# A minibinder against a Streptomyces amidase: interface review

The binder covers a surface of this Streptomyces amidase made of a short helix, the face of several strands and the loops around them. Histidines and charged side chains lie there among hydrophobic patches.

Target sequence: MTVHTLDHGPVTLPEPSWCAGHPDGPAEHRVDLHHAAPLPVPPGLVDMEAELVEFPYGTKTIPVSVHVGIVVPGATLDPDGLREFAAGMAARAALLVEFADRLATLRAGGAW

The binder is a helical protein of 82 residues.

Starting sequence: SQREVEEGLRRMEALMDEVVREAPRLSEEEYERRIRELKNALKSILSGMSSASDRSELKNLVWKMARKKGLSFLANAMMRIQ

Predicted starting complex, target first:
Amino acid sequence: MTVHTLDHGPVTLPEPSWCAGHPDGPAEHRVDLHHAAPLPVPPGLVDMEAELVEFPYGTKTIPVSVHVGIVVPGATLDPDGLREFAAGMAARAALLVEFADRLATLRAGGAW
Amino acid sequence: SQREVEEGLRRMEALMDEVVREAPRLSEEEYERRIRELKNALKSILSGMSSASDRSELKNLVWKMARKKGLSFLANAMMRIQ
């Protein structure tokens, strides 16, 4: 697709298959052009969000990557609650490893 | 503290809003300079915070705010680990 930028006029922006699309909005600088897709994270006590992102014109040093945001509220836990919390953290760690493996495949030219 | 996170976010919002208002008139070089200034401002605010959880919360809030304001390159650049 072709998008109009504030600083470089029309610019070609090819869509990767994993991109979730581009909502309409004001024109952007070329460096802000990007692709993004939310990644599924099950809900739980650890509030984690994950997103696949790529900036084709921002810099050569920002290839497709995963952004991760984590917020852990404070909690006072009995032994079973503490075990459930630990299990939730372990599940999130395993998910991040899965994202890392899939990201490596994607960067090597494979599919997400 | 909550107060420090809220104050840091307010300061960053004001700086980001200034960049957004000027963005249509900025060249690429001028825009990149403004982005670097925003990164440095956030680093300065974070360096004055003693709590790791407060720093993490502020970084997450700033990331979300920058994305919402159309400063997507800033959002990702600020959050990268060297």

All structures and effects on binding here come from computation, not experiment. Each mutant carries one edit and is compared with the reference, the best design up to that point.

## The rim around target His29 to Asp32

Ala23 to Met, in binder helix 1, leaves predicted binding about the same. Alanine's backbone hydrogen bond to target His29 gives way to methionine packing against target His29 and Val31. The binder shifts, bringing helix 2 against target Thr59 but losing its salt bridge to target Arg30, so gains and losses may cancel. The starting design remains the reference.

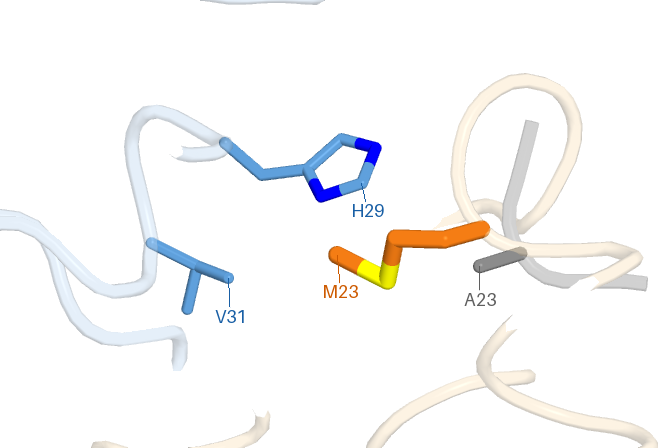
Ala23 to Met, with the old binder laid onto the new pose, shows the old side chain in gray, the new in orange, and target His29 and Val31 in blue. Here and below, any dashes link polar atoms that lie close in one sampled model; the text counts only contacts that most of the models share.

Phe73 to Ile, in binder helix 4, is level with the reference by the score and is not kept. Both residues rest against target Val31 and Asp32 and make a backbone hydrogen bond to the latter. Isoleucine trades the ring's contacts with target Gly58 and Thr59 for one with Phe55.

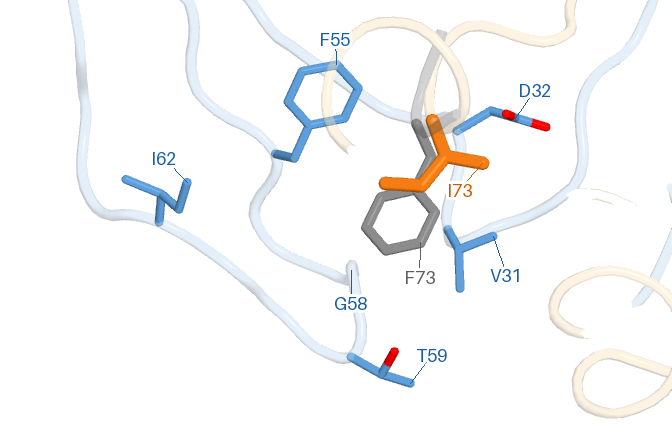
Phe73 to Ile, with target Val31, Asp32, Phe55, Gly58 and Thr59.

Tyr31 to Ser, in binder helix 2, gives a far poorer predicted binder. Tyrosine lies across target His29, Val31 and Asp32 and hydrogen-bonds to Asp32, whereas the mutant cannot be placed reliably. Serine has a hydroxyl too, but presumably lacks the reach and packing surface of the ring.

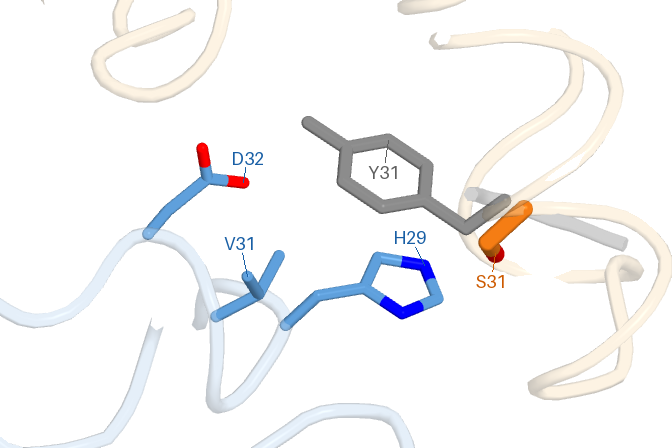
Tyr31 to Ser, laid onto the reference pose, with target His29, Val31 and Asp32.

Glu28 to Tyr, a turn earlier in the same helix, is greatly inferior by the score. The glutamate sits against target His8 and forms a salt bridge with Arg30, although it is also near the target's like-charged Asp7. The mutant has no dependable bound arrangement. Losing the salt bridge or adding bulk may cost more than relieving the repulsion gains.

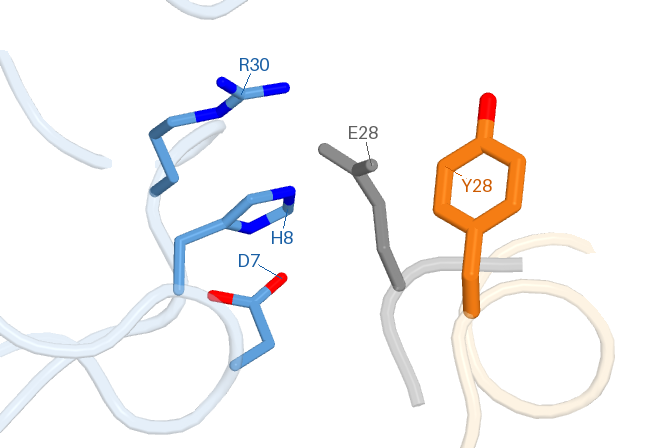
Glu28 to Tyr, laid onto the reference pose, with target Asp7, His8 and Arg30.

Binder Ala23 to Tyr makes no real difference to the score. The backbone bond to target His29 survives, and tyrosine adds packing on that histidine and a hydrogen bond to target Asp32. The contacts do not explain why these additions bring nothing, and alanine stays.

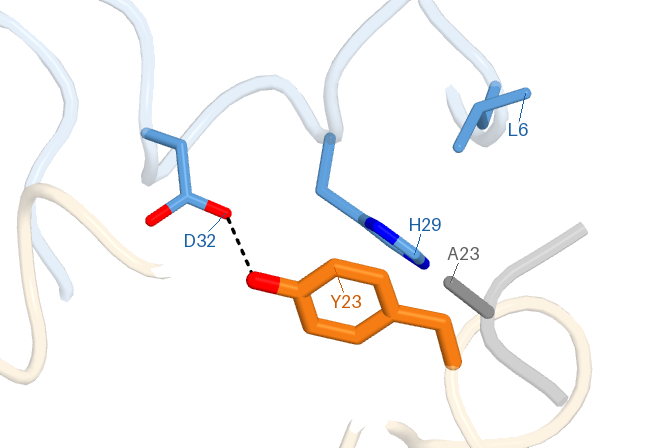
Ala23 to Tyr, beside target Leu6, His29 and Asp32.

With binder Tyr31 changed to Leu, the mutant is a poorer predicted binder. Its placement is uncertain, so no new contacts can be assigned. The loss is smaller than with serine, which suggests that hydrophobic bulk replaces part of the ring's contribution, though leucine's side chain cannot hydrogen-bond to target Asp32.

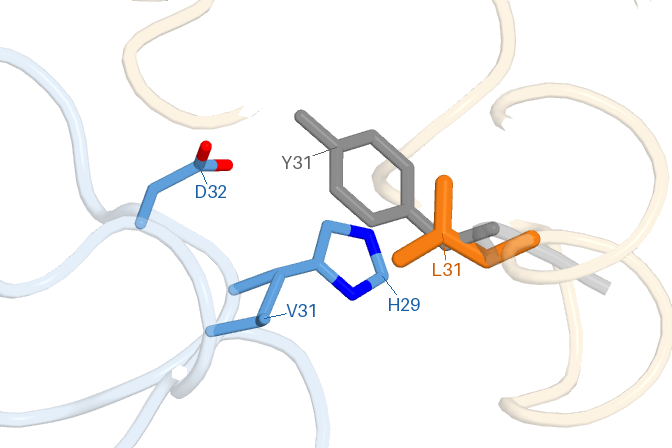
Tyr31 to Leu, laid onto the reference pose, with target His29, Val31 and Asp32.

## The acidic strand facing binder helix 3

Lys64 to Glu, in binder helix 3, is neither superior nor inferior by the score. Reversing the charge removes a salt bridge to target Glu49 and leaves the position without a steady partner, while binder Glu32 picks up target Thr59. The bridge probably contributes little, as is common for ion pairs open to water.

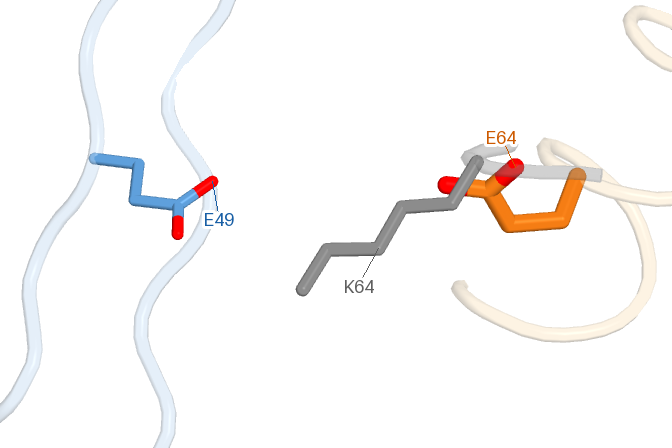
Lys64 to Glu, with target Glu49.

Arg67 to Leu, further along that helix, also yields a comparable predicted binder. A salt bridge to target Glu51 is replaced by packing against target His34, to which binder Ser72 now hydrogen-bonds. Contacts elsewhere with target Phe55 and Ile62 are lost. Neither helix 3 edit is carried forward.

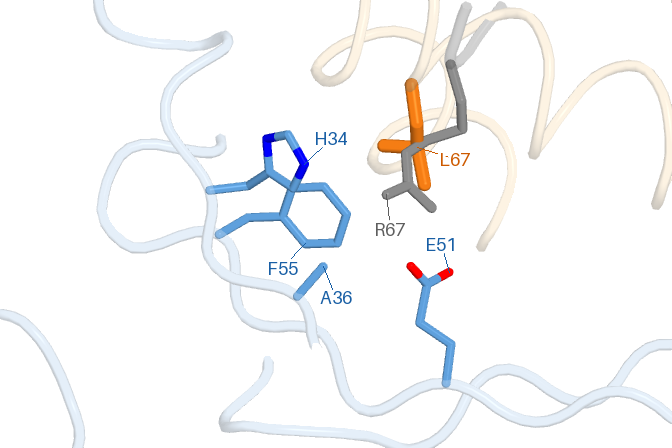
Arg67 to Leu, with target His34, Ala36, Glu51 and Phe55.

## Backbone and side-chain contacts from target His29 to His34

Binder Ala23 to Gly scores much like the reference and is set aside. Glycine only grazes target His29, and neighbouring binder Pro24 packs there instead. As with methionine, the binder shifts toward target Thr59 and gives up the bridge to target Arg30. That bridge thus seems dispensable in a shifted pose, so its loss alone may not explain the result of Glu28 to Tyr.

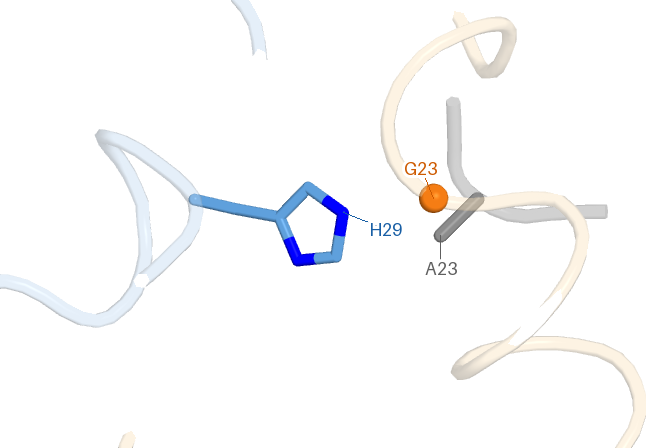
Ala23 to Gly, with the old binder laid onto the new pose, beside target His29.

Binder Phe73 to Ala produces a far better predicted binder, which becomes the reference. Alanine keeps the contact with target Val31 and the backbone bond to Asp32, but no longer packs against target Asp32, Gly58 or Thr59. Elsewhere, binder Trp63 gains contact with target Phe55 as binder Ser72 loses it. Binder Glu28 and Glu32 settle against target Asp7 and Thr59 respectively, and binder Arg80 leaves target Ile62. A plausible reading is that both phenylalanine and isoleucine are too bulky to let the surrounding helices seat well.

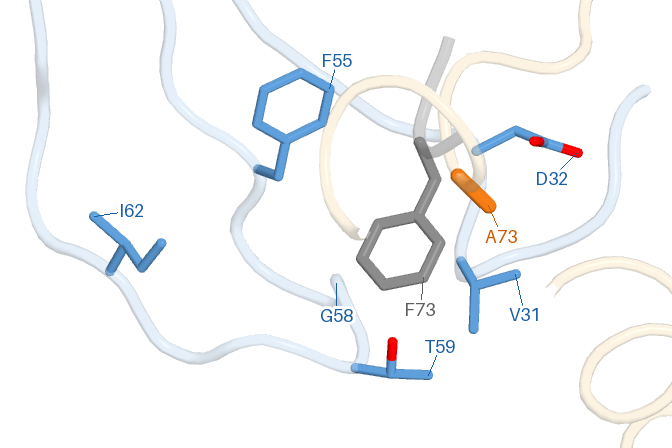
Phe73 to Ala, with target Val31, Asp32, Phe55, Gly58 and Thr59.

On this new reference, binder Arg67 to Val leaves the score essentially unchanged and is not adopted. Arginine here hydrogen-bonds to target His34 as well as pairing with Glu51, while valine merely brushes His34. As the leucine mutant suggests, these polar contacts appear optional.

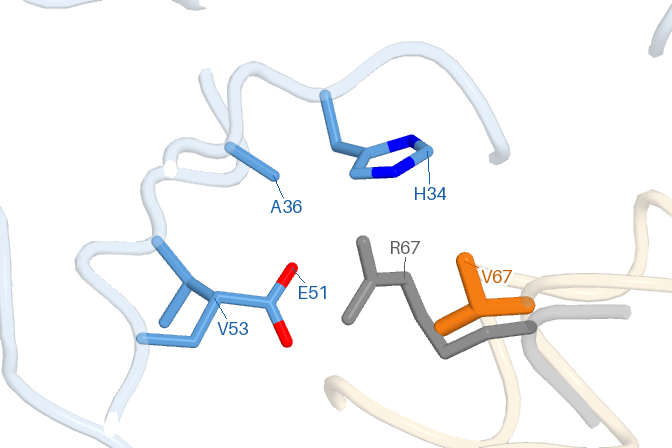
Arg67 to Val, with target His34, Ala36, Glu51 and Val53.

Binder Tyr31 to Gln is far inferior by the score. Tyrosine still covers target His29, Val31 and Asp32 in the reference, and no trustworthy pose emerges without it. Glutamine can donate a hydrogen bond but is flexible and polar. Together with serine and leucine, it points to a need for the ring's broad nonpolar face.

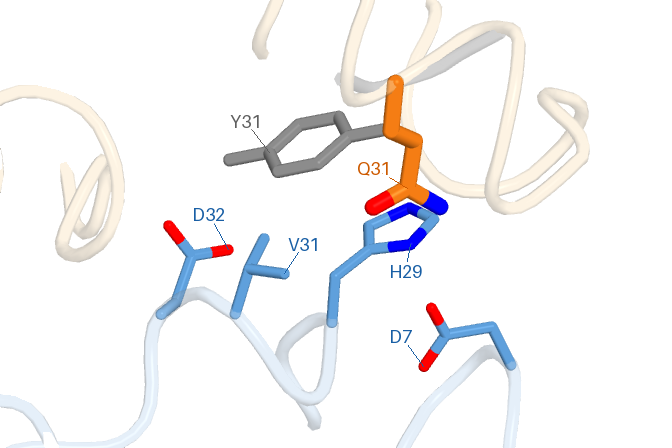
Tyr31 to Gln, laid onto the reference pose, with target Asp7, His29, Val31 and Asp32.

Ser72 to Gly, at the start of binder helix 4, makes a better predicted binder and joins Ala73 in the reference. Serine packs against target Asp32 and His34 and hydrogen-bonds to His34; glycine retains only the backbone bond to Asp32. Binder Pro24 now reaches target Leu6, and binder Arg67 lies against His34. Removing the side chain may allow a closer fit, or glycine's backbone freedom may suit the entry to the helix.

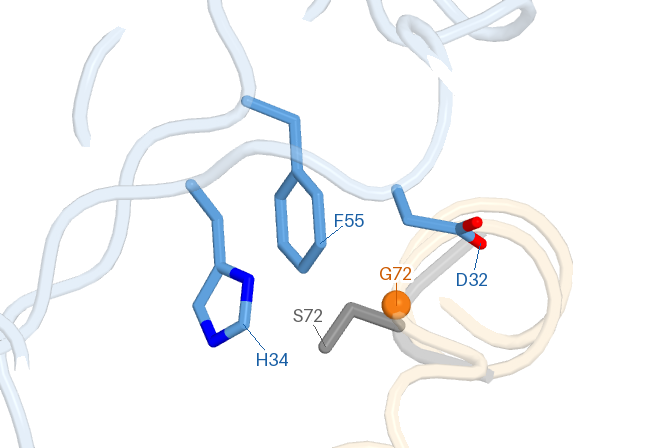
Ser72 to Gly, with target Asp32, His34 and Phe55.

## The target's Lys60 loop and the junction of binder helices 3 and 4

Asn76 to Leu, in binder helix 4, is inferior by the score. Both side chains touch target Phe55, Gly58 and Lys60, and leucine adds Ile62. However, it cannot make asparagine's hydrogen bonds to the backbone of target Thr59 and Lys60, and binder Ala77 loses its own backbone bond to Lys60. This loop seems to need a polar partner more than extra hydrophobic contact.

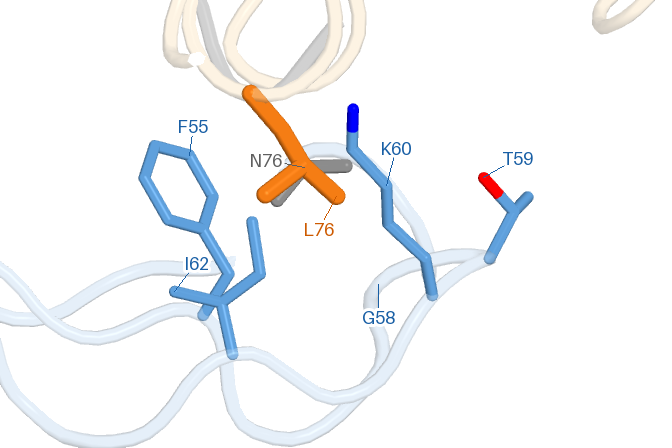
Asn76 to Leu, with target Phe55, Gly58, Thr59, Lys60 and Ile62.

Binder Arg67 to Pro roughly ties with the reference in predicted binding, so arginine stays. Proline gives up the bonds to target His34 and Glu51 and only skims the target's Glu28 and His34. Binder Ser56 gains a hydrogen bond to the backbone of target Ile70, while binder Asn60 loses one to target His67. Proline usually disrupts helices, and the contacts do not show why it is tolerated here.

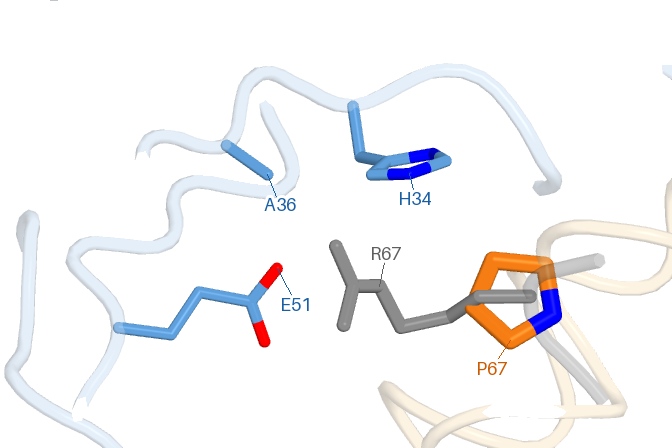
Arg67 to Pro, with target His34, Ala36 and Glu51.

Leu71 to Tyr, in the binder loop before helix 4, results in a much poorer predicted binder. Leucine makes only glancing contact with target Asp32, and the mutant has no reliable pose, so the contacts offer little explanation. The larger ring might crowd the target or disturb the binder's own fold.

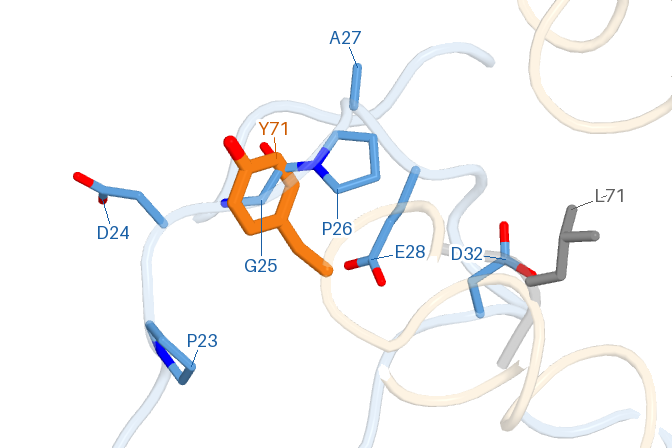
Leu71 to Tyr, laid onto the reference pose, with target Pro23 through Glu28 and Asp32.

## The whole interface

The best design of the series carries Phe73 to Ala and Ser72 to Gly. It is a far better predicted binder than the start, and its interface is modelled with confidence.

Final sequence: SQREVEEGLRRMEALMDEVVREAPRLSEEEYERRIRELKNALKSILSGMSSASDRSELKNLVWKMARKKGLGALANAMMRIQ

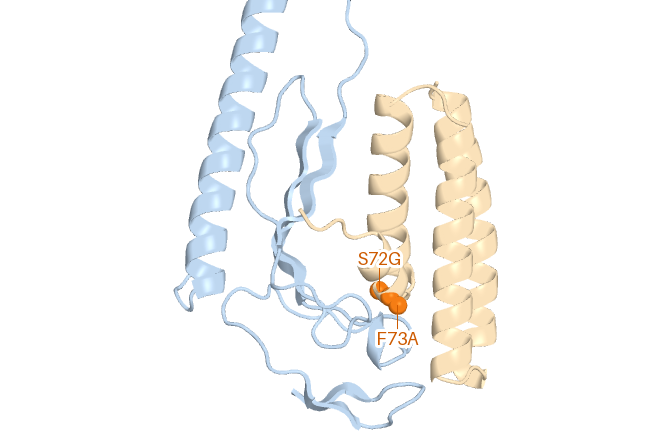
The final complex, with the target in pale blue, the binder in pale orange and the changed positions, Gly72 and Ala73, as orange spheres.

## What this target wants from a binder

The predictions favor a tyrosine at binder position 31, covering target His29, Val31 and Asp32 and hydrogen-bonding to Asp32. They also favor very small residues, glycine at binder position 72 and alanine at 73, where the backbone bonds to that same aspartate. Binder Asn76 suits the backbone of the target's Lys60 loop, and binder Glu28 suits target His8 and Arg30, although each is compared with only one alternative. In the final model, binder Trp63, Ala75, Met79 and Ile81 cover the hydrophobic patch of target Val53, Phe55 and Ile62, but no mutant tests them.

Binder positions 23, 64 and 67 accept every replacement tried, with no predicted gain. The computed results argue against replacing binder Tyr31 with a nonaromatic residue, leaving bulk at 73, putting leucine at 76, or introducing tyrosine at 28 or 71.